Side-chain substitutions in a minibinder against a Roadblock/LAMTOR2 domain

The starting design is a helical minibinder of 86 residues that lays its first two helices against a Roadblock/LAMTOR2 domain-containing protein from Actinomycetes.

Target sequence: MSDTSPPHPLTEILTSLRDRVMGVSESVLSTADGLLVVADTDSSHAESVAALAAATLGVGRRMADQAGVGALREVVARCGSGHVIVMAVGDRALLTVMGDDGLDLAALQRESPATVERLSRALAADVAR

Starting binder sequence: SKEAFLRHARALFLIFLEIRKAKEEGFMTAAAFVETMKDSIENLRVFAFPGYDSPEAKKKFDEIEEAVENGDDDKAEEIFKYVLNN

This is the structural model for those sequences.
Amino acid sequence: MSDTSPPHPLTEILTSLRDRVMGVSESVLSTADGLLVVADTDSSHAESVAALAAATLGVGRRMADQAGVGALREVVARCGSGHVIVMAVGDRALLTVMGDDGLDLAALQRESPATVERLSRALAADVAR
Amino acid sequence: SKEAFLRHARALFLIFLEIRKAKEEGFMTAAAFVETMKDSIENLRVFAFPGYDSPEAKKKFDEIEEAVENGDDDKAEEIFKYVLNN
């Protein structure tokens, strides 16, 4: 389904996140097993991001289970010139957000619950169809 | 459908390629690679097989898992490529 229809509600949700949170440059929505769903990105690396995100979230979930701290919500990578955040979207999807040095992480954390909820609802509606 | 299954299988192949690269570069141990691949293969079974009941495909992913457990990454890659082309 990379992009098989008119402007997808999922794509609009991703671009809205980039517009509302300073420093978000790209985002990728994918299934927990690494299948790309939609992307808001400047490059053609979205499939690799989806694959790496699936592996990253999987390892994070194993760590959370080992530590006994409940269900994993996100993995945050703080890097030399930006951030990569992989967030669970329900139990079957994930959202990867990439941001530069100017990323307003606090704003992202405030906006993430609503964004995840919108994605979850849009995914559920798409599957039910 | 077989088409949907193949999309999931390609996604798993990309995971394999990316984390094998991480292992080769020293960012991941062989043990972590094996455990991550086993988890990823299980995800494929959950996501792809309800919509595609193929005993042959299921057997191929069992063989991929065994190859990965044995450290035979070349064999795993060979079987992946077979699945994706057939």
């Amino acid at each position: 389904m990379s992009d098989t229809s008119p402007p997808h509600p999922l794509t609009e949700i991703l671009t809205s996140l980039r517009d509302r949170v300073m420093g978000v440059s790209e985002s990728v929505l994918s299934t927990a097993d690494g299948l790309l769903v939609v992307a808001d990105t400047d490059s053609s690396h979205a499939e690799s991001v989806a694959a790496l995100a699936a592996a990253t979230l999987g390892v994070g979930r194993r760590m959370a289970d080992q530590a006994g701290v409940g269900a994993l919500r996100e993995v945050v990578a703080r890097c030399g010139s930006g951030h990569v955040i992989v967030m669970a979207v329900g139990d079957r999807a994930l959202l990867t957000v990439m941001g530069d040095d100017g990323l307003d992480l606090a704003a992202l954390q405030r906006e993430s619950p609503a964004t995840v909820e919108r994605l979850s609802r849009a995914l559920a509606a798409d599957v039910a169809r | 459908s077989k088409e949907a299954f193949l999309r999931h299988a390609r996604a798993l192949f990309l995971i394999f390629l990316e984390i094998r690269k991480a292992k080769e570069e020293g960012f991941m141990t062989a043990a972590a690679f094996v455990e991550t691949m086993k988890d990823s293969i299980e995800n494929l079974r959950v996501f792809a097989f309800p919509g595609y009941d193929s005993p042959e495909a299921k057997k191929k992913f069992d063989e991929i898992e065994e190859a990965v457990e044995n450290g035979d990454d070349d064999k795993a890659e060979e079987i992946f490529k077979y699945v994706l082309n057939n």

Binder helix 1 runs from the target loop around D33 and L35 to a helical surface bearing target E47, S48, A51 and L52. Binder helix 2 offers acidic side chains to target R62, then returns to the same loop and reaches target R92.

All structures and effects here are computed, not measured, and come from comparing predicted interfaces. Each step makes one or more substitutions in the template, the best binder so far, and is ranked against it.

1. What does F47->K do in helix 2, where the binder's phenyl ring rests against target A32, D33 and R92? The variant ranks far worse, and the binder can no longer be placed reliably. Lysine probably gives up the ring's packing while bringing a positive charge close to target R92.

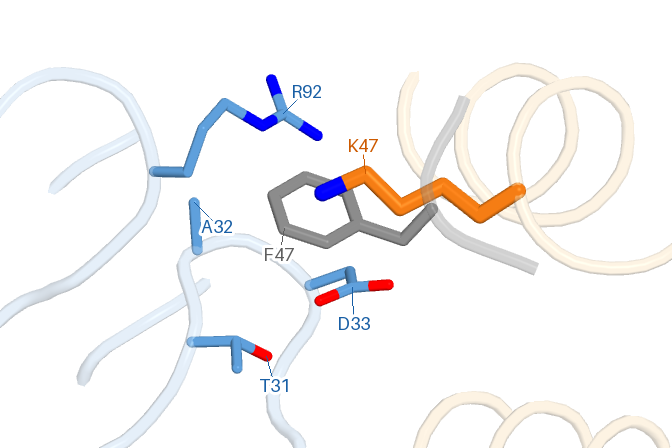
F47->K, with the old side chain in gray, the new one in orange, and target T31, A32, D33 and R92 in blue. Each close-up shows one of several predicted models, with close polar atoms joined by dashes; the text goes by what most predictions agree on, which may be fewer bonds.

2. How does N43->Y/F47->N fare, given that both binder residues lie against target D33? Computed binding goes down sharply, with no dependable arrangement of the two proteins. A small amide may replace the ring at 47 poorly, and tyrosine may crowd the target loop, but their effects cannot be separated.

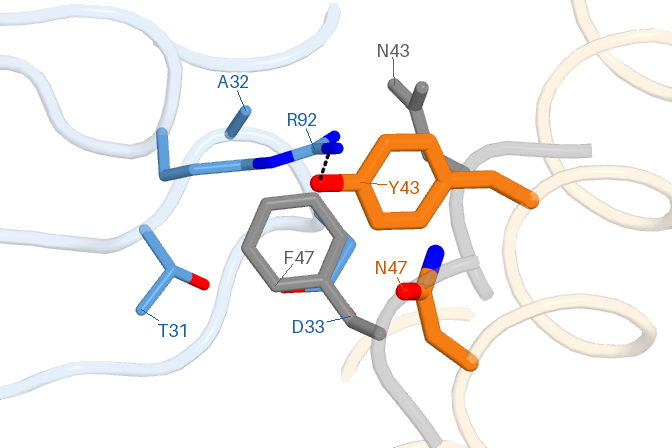
N43->Y/F47->N beside target T31, A32, D33 and R92.

3. Binder I15 touches target A51, binder E18 hydrogen-bonds to target S48 and leans on target L52, and binder F47 covers the loop. What follows from I15->V/E18->D/F47->V? The design ranks far worse and has no clear docking position. All three side chains shrink, so some may fall short of their partners.

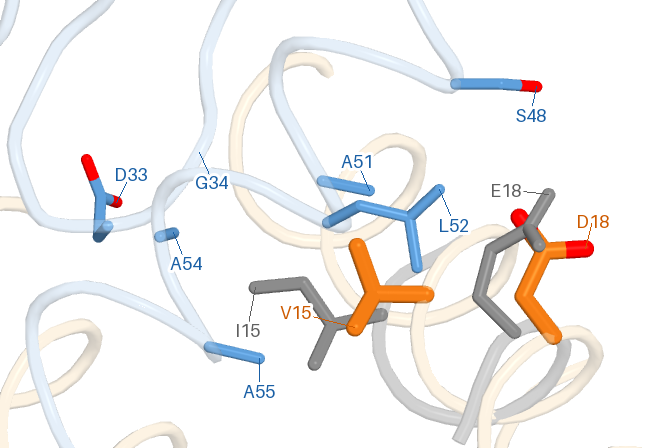
I15->V/E18->D laid onto the template's pose, near target S48, A51 and L52.

4. What happens with H8->Q, at a helix 1 histidine that hydrogen-bonds to target D33 and sits against target L35? Computed binding goes down steeply, and the binder's placement becomes uncertain. Glutamine can also donate a hydrogen bond, which suggests that the shape and rigidity of the histidine ring matter as well as its polarity.

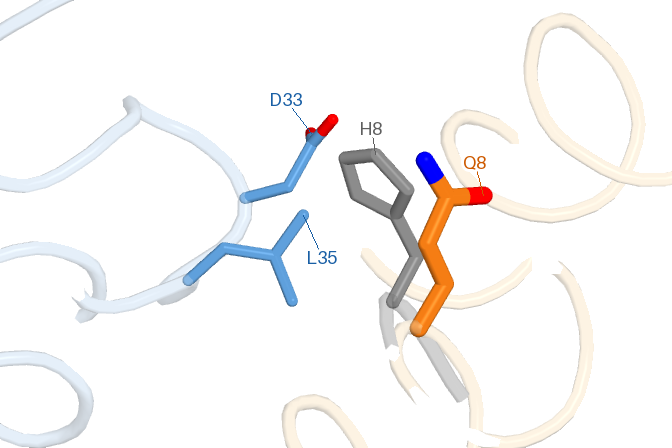
H8->Q next to target D33 and L35.

5. Binder R7 lies along target L35, and binder D39 forms a salt bridge with target R62. Does R7->K/D39->E change the ranking? It stays about the same. Binder K7 and E39 preserve those contacts, E39 also reaches target G58, and binder T36 meets target A55 and V59. Keeping both charges probably makes the exchange tolerable, but the added packing brings no net gain.

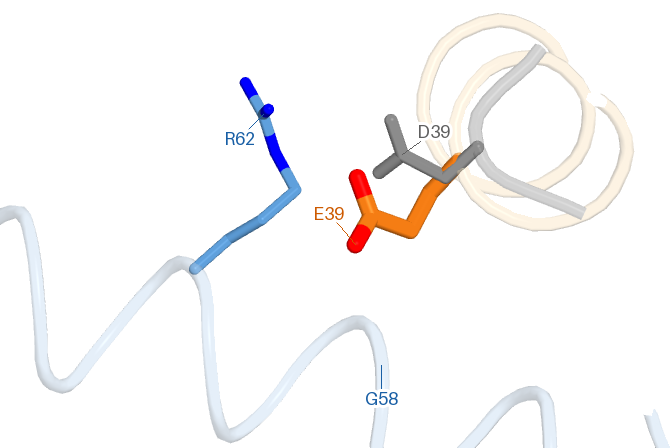
D39->E with target G58 and R62.

6. What comes of E35->W, which replaces the binder's other salt bridge partner for target R62? Computed binding holds roughly level. The tryptophan spreads over target G58, V59 and R62, and binder T36 touches target A55, while binder D39 loses its hold on target R62. New packing seems to offset the lost charge pairing.

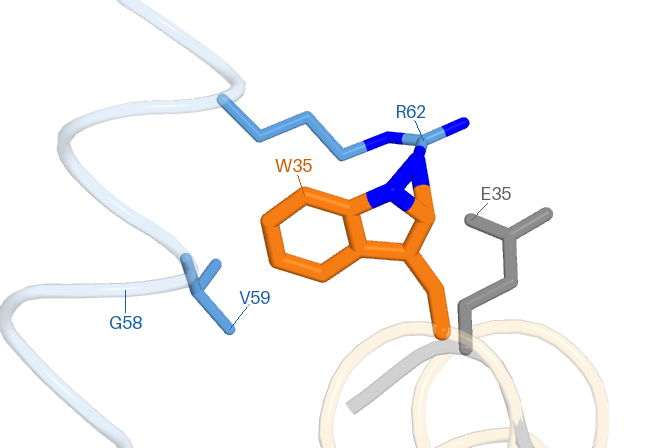
E35->W with target G58, V59 and R62.

7. How does H8->I/I15->Y/F47->T compare, with binder H8 and F47 on the target's D33 loop and binder I15 on target A51? It ranks far worse, and no convincing complex emerges. Changes at 8 and 47 are each costly alone in steps 4 and 1, so this says little about tyrosine at 15.

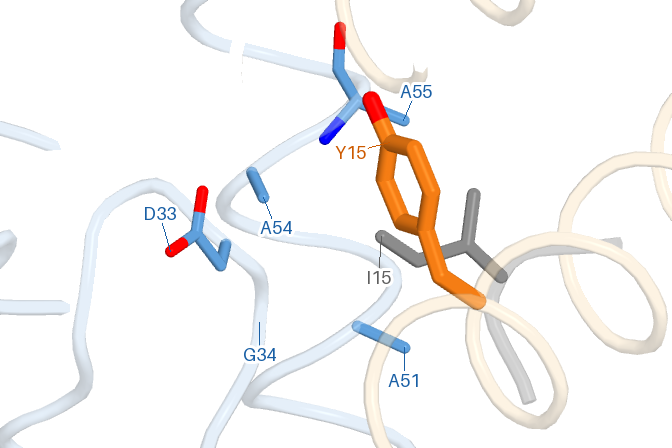
I15->Y among target D33, G34, A51, A54 and A55.

8. What about I15->V/E18->H, where the binder's isoleucine meets target A51 and its glutamate meets target S48 and L52? The ranking hardly moves, and the starting design remains the template. Valine still reaches target A51, while histidine keeps both the hydrogen bond to target S48 and the contact with target L52. Position 18 apparently does not need a negative charge.

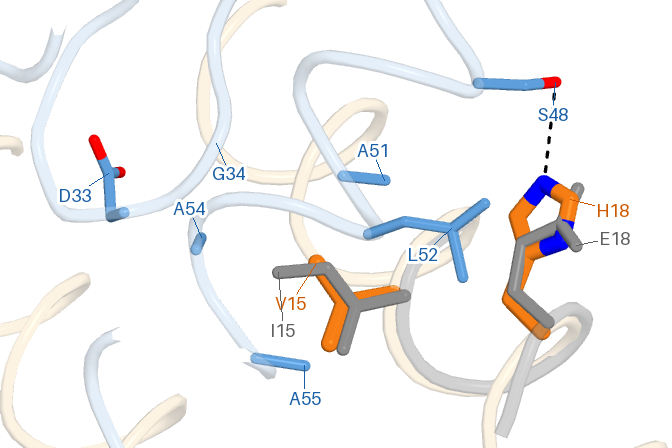
I15->V/E18->H facing target S48, A51 and L52.

9. Binder L44, in helix 2, only grazes target D33. What does L44->F do? Computed binding goes up by a large margin, and this variant becomes the template. The phenylalanine also makes only slight contact, but binder N43 gains a hydrogen bond to the backbone of target A32, and binder A11 parts from target G34. The ring's own contacts do not explain the gain; it may help seat helix 2 against the loop.

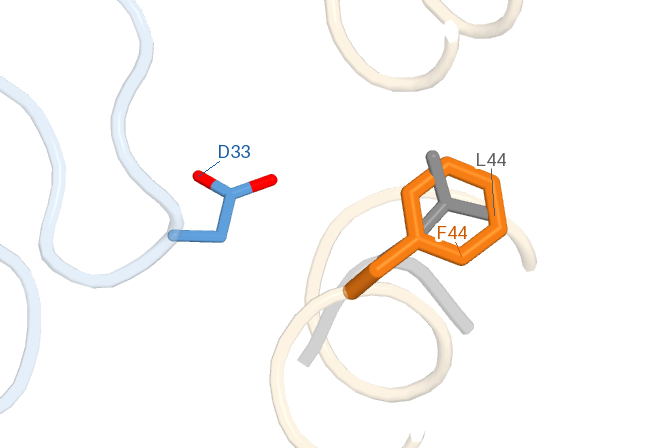
L44->F near target D33.

10. Does V46->D matter, at a binder position on the fringe of target R92? The variant ranks about level with the template and is not kept. Aspartate remains just as marginal a contact, and probably sits too poorly to form a salt bridge with the arginine.

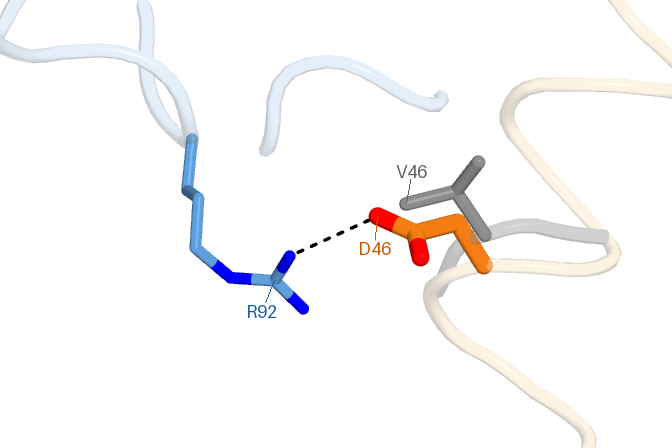
V46->D near target R92.

11. What does I15->V do alone, trimming a methyl group from the binder residue on target A51? Computed binding is essentially unchanged, and the template keeps isoleucine. Valine touches the same alanine, so either branched hydrophobic side chain appears sufficient, in line with step 8.

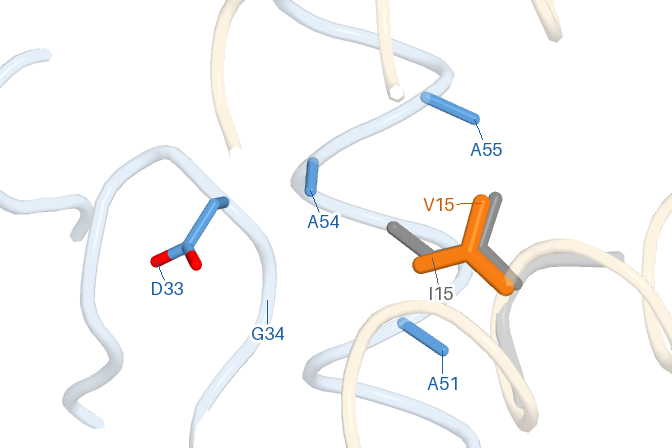
I15->V among target D33, G34, A51, A54 and A55.

12. Binder E18 contacts target S48 and L52, binder E35 pairs with target R62, and binder F61, in helix 3, has no lasting target contact. How does E18->H/E35->L/F61->I fare? It ranks better, and all three substitutions enter the template. Histidine keeps the glutamate's contacts and adds packing against target S48, leucine lies against target R62, and binder A11 regains target G34. Binder I61 stays out of the interface. Closer packing may be the reason, but no single substitution can take the credit.

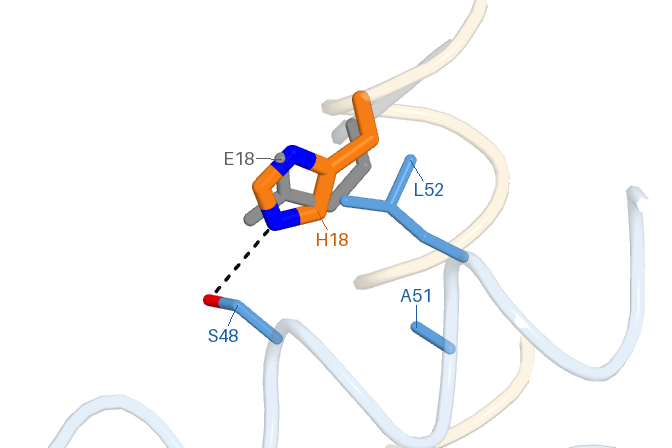
E18->H with target S48, A51 and L52.

13. What results from H8->F/I15->R/F47->M, which changes the binder residues on target D33 and L35, on target A51, and between the loop and target R92? Computed binding drops a long way, leaving the docking unresolved. Phenylalanine cannot supply histidine's hydrogen bond, arginine brings charge to a nonpolar spot, and methionine lacks a flat ring. Any of these could contribute.

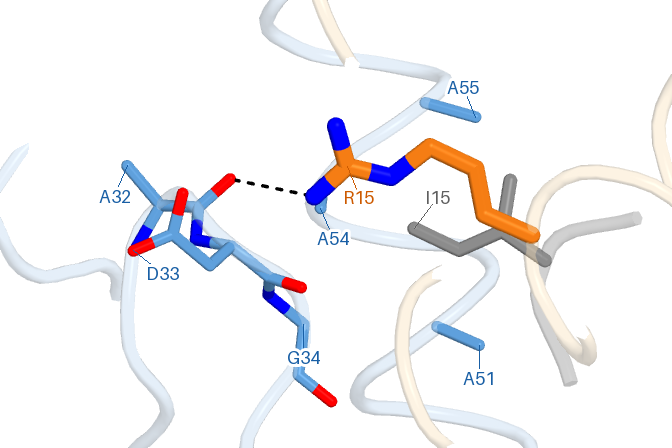
I15->R near target D33, G34, A51, A54 and A55.

14. Binder H8 hydrogen-bonds to target D33, while binder A11 nestles against target G34 and L35. What is the effect of H8->N/A11->E? The variant ranks far worse, without a trustworthy bound position. Asparagine may share the shortcomings of glutamine at 8, and glutamate may be too bulky and too acidic for a spot so near target D33.

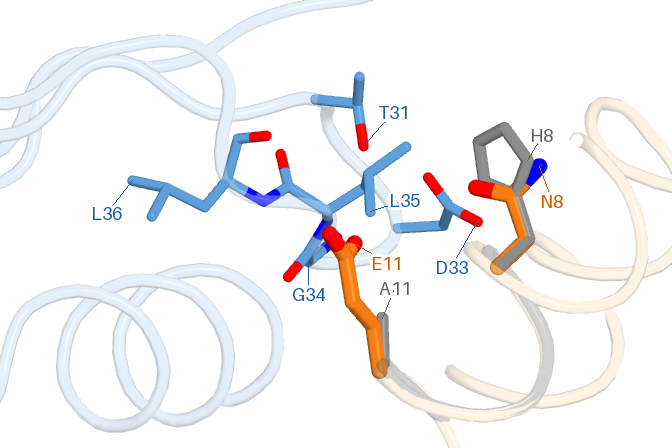
H8->N/A11->E laid onto the template's pose, beside target D33, G34 and L35.

15. In the template, binder R10 forms a salt bridge with target E47, and binder H18 sits on target S48 and L52. Where does R10->K/H18->Y rank? It comes out far worse. Lysine only brushes target E47, whereas tyrosine retains the histidine's contacts, including the hydrogen bond. The lost salt bridge is the visible change, though the larger ring could carry a cost of its own.

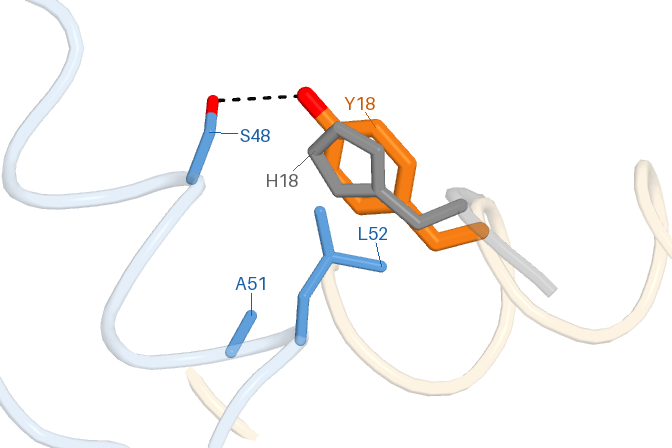
H18->Y with target S48, A51 and L52.

16. What happens when R10->N/D39->Y replaces the binder's salt bridge partners for target E47 and R62? Computed binding goes down. Asparagine has no persistent target contact, and tyrosine lies against target R62 and hydrogen-bonds to it, while binder L35 loses touch with that arginine. Lost charge pairing is a plausible cause. The fall is smaller than in step 15, hinting that the bridge to target E47 is not the whole explanation there.

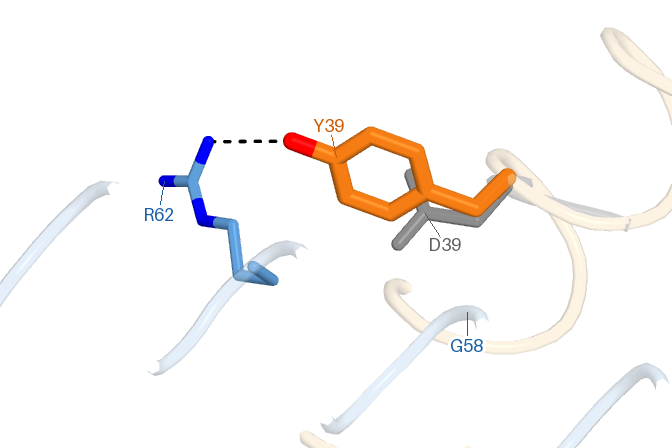
D39->Y with target G58 and R62.

17. How does F47->D fare, replacing the binder ring that now covers target T31, A32, D33 and R92? It ranks worse. The aspartate forms a salt bridge with target R92 and a hydrogen bond to the backbone of target D33, but sits near that residue's negative charge. Binder N43 gains hydrogen bonds to target R92, and binder R7 leaves target L35. The new polar contacts apparently do not make up for the repulsion and lost packing.

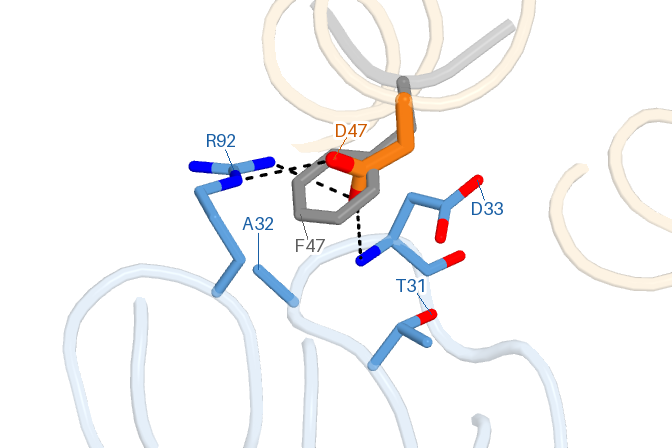
F47->D beside target T31, A32, D33 and R92.

18. Binder K2 has no regular partner on the target, while binder H8 and F47 both contact target D33. What does K2->R/H8->A/F47->R do? Computed binding goes down heavily, and no reliable placement is found. Alanine removes the hydrogen bond at 8, and arginine at 47 may repel target R92. Both ideas fit earlier steps, though neither is isolated here.

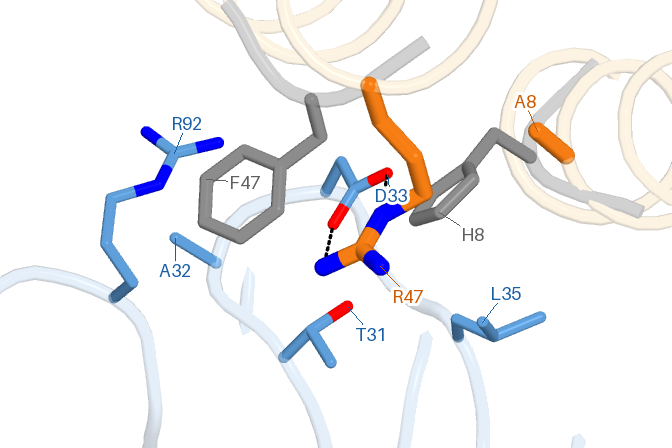
H8->A/F47->R with target T31, A32, D33, L35 and R92.

19. Binder I19 just skims target A55, as binder V46 does target R92. What follows from I19->L/V46->D? The design ranks better and becomes the template. Leucine settles against target A55, aspartate stays at the edge of target R92, and binder A11 loses contact with target G34. Since V46->D alone is neutral on an earlier template, leucine's different branching is the likelier source of the gain.

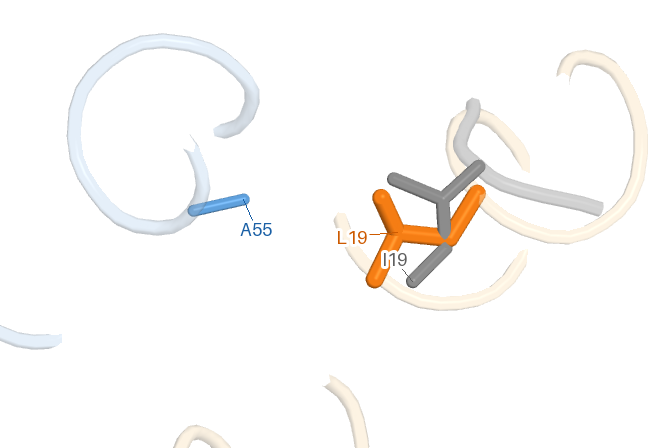
I19->L next to target A55.

The best design is that of step 19, which carries E18->H/I19->L/E35->L/L44->F/V46->D/F61->I. It ranks far better than the start, and its interface is predicted with confidence.

Its sequence: SKEAFLRHARALFLIFLHLRKAKEEGFMTAAAFVLTMKDSIENFRDFAFPGYDSPEAKKKIDEIEEAVENGDDDKAEEIFKYVLNN

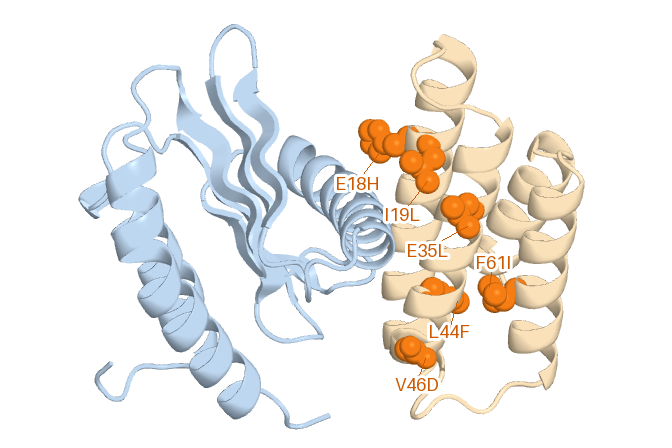
The whole final complex, with the target in pale blue, the binder in pale orange, and side chains that differ from the start as orange spheres.

The predictions favor a binder that holds the target's D33 loop with both helices: a hydrogen-bonding histidine at binder position 8, and a phenylalanine at 47 that also reaches target R92. Every variant that alters either ranks worse. Phenylalanine at binder position 44 gives the largest computed gain, apparently indirectly. The best design also keeps its small A11 and polar N43 beside the loop, though neither is tested alone.

Along the target's helical surface, the favored binder has isoleucine or valine at 15 for target A51, leucine at 19 for target A55, and a hydrogen-bonding residue such as histidine at 18 for target S48. Target R62 is well served by an acid at binder position 39, while binder position 35 accepts acidic or hydrophobic side chains.

The predictions argue against a charge of either sign at binder position 47, against an amide in place of binder H8 and, less firmly, against giving up binder R10 opposite target E47. Added contacts alone are a poor guide, since several variants gain them without any rise in computed binding.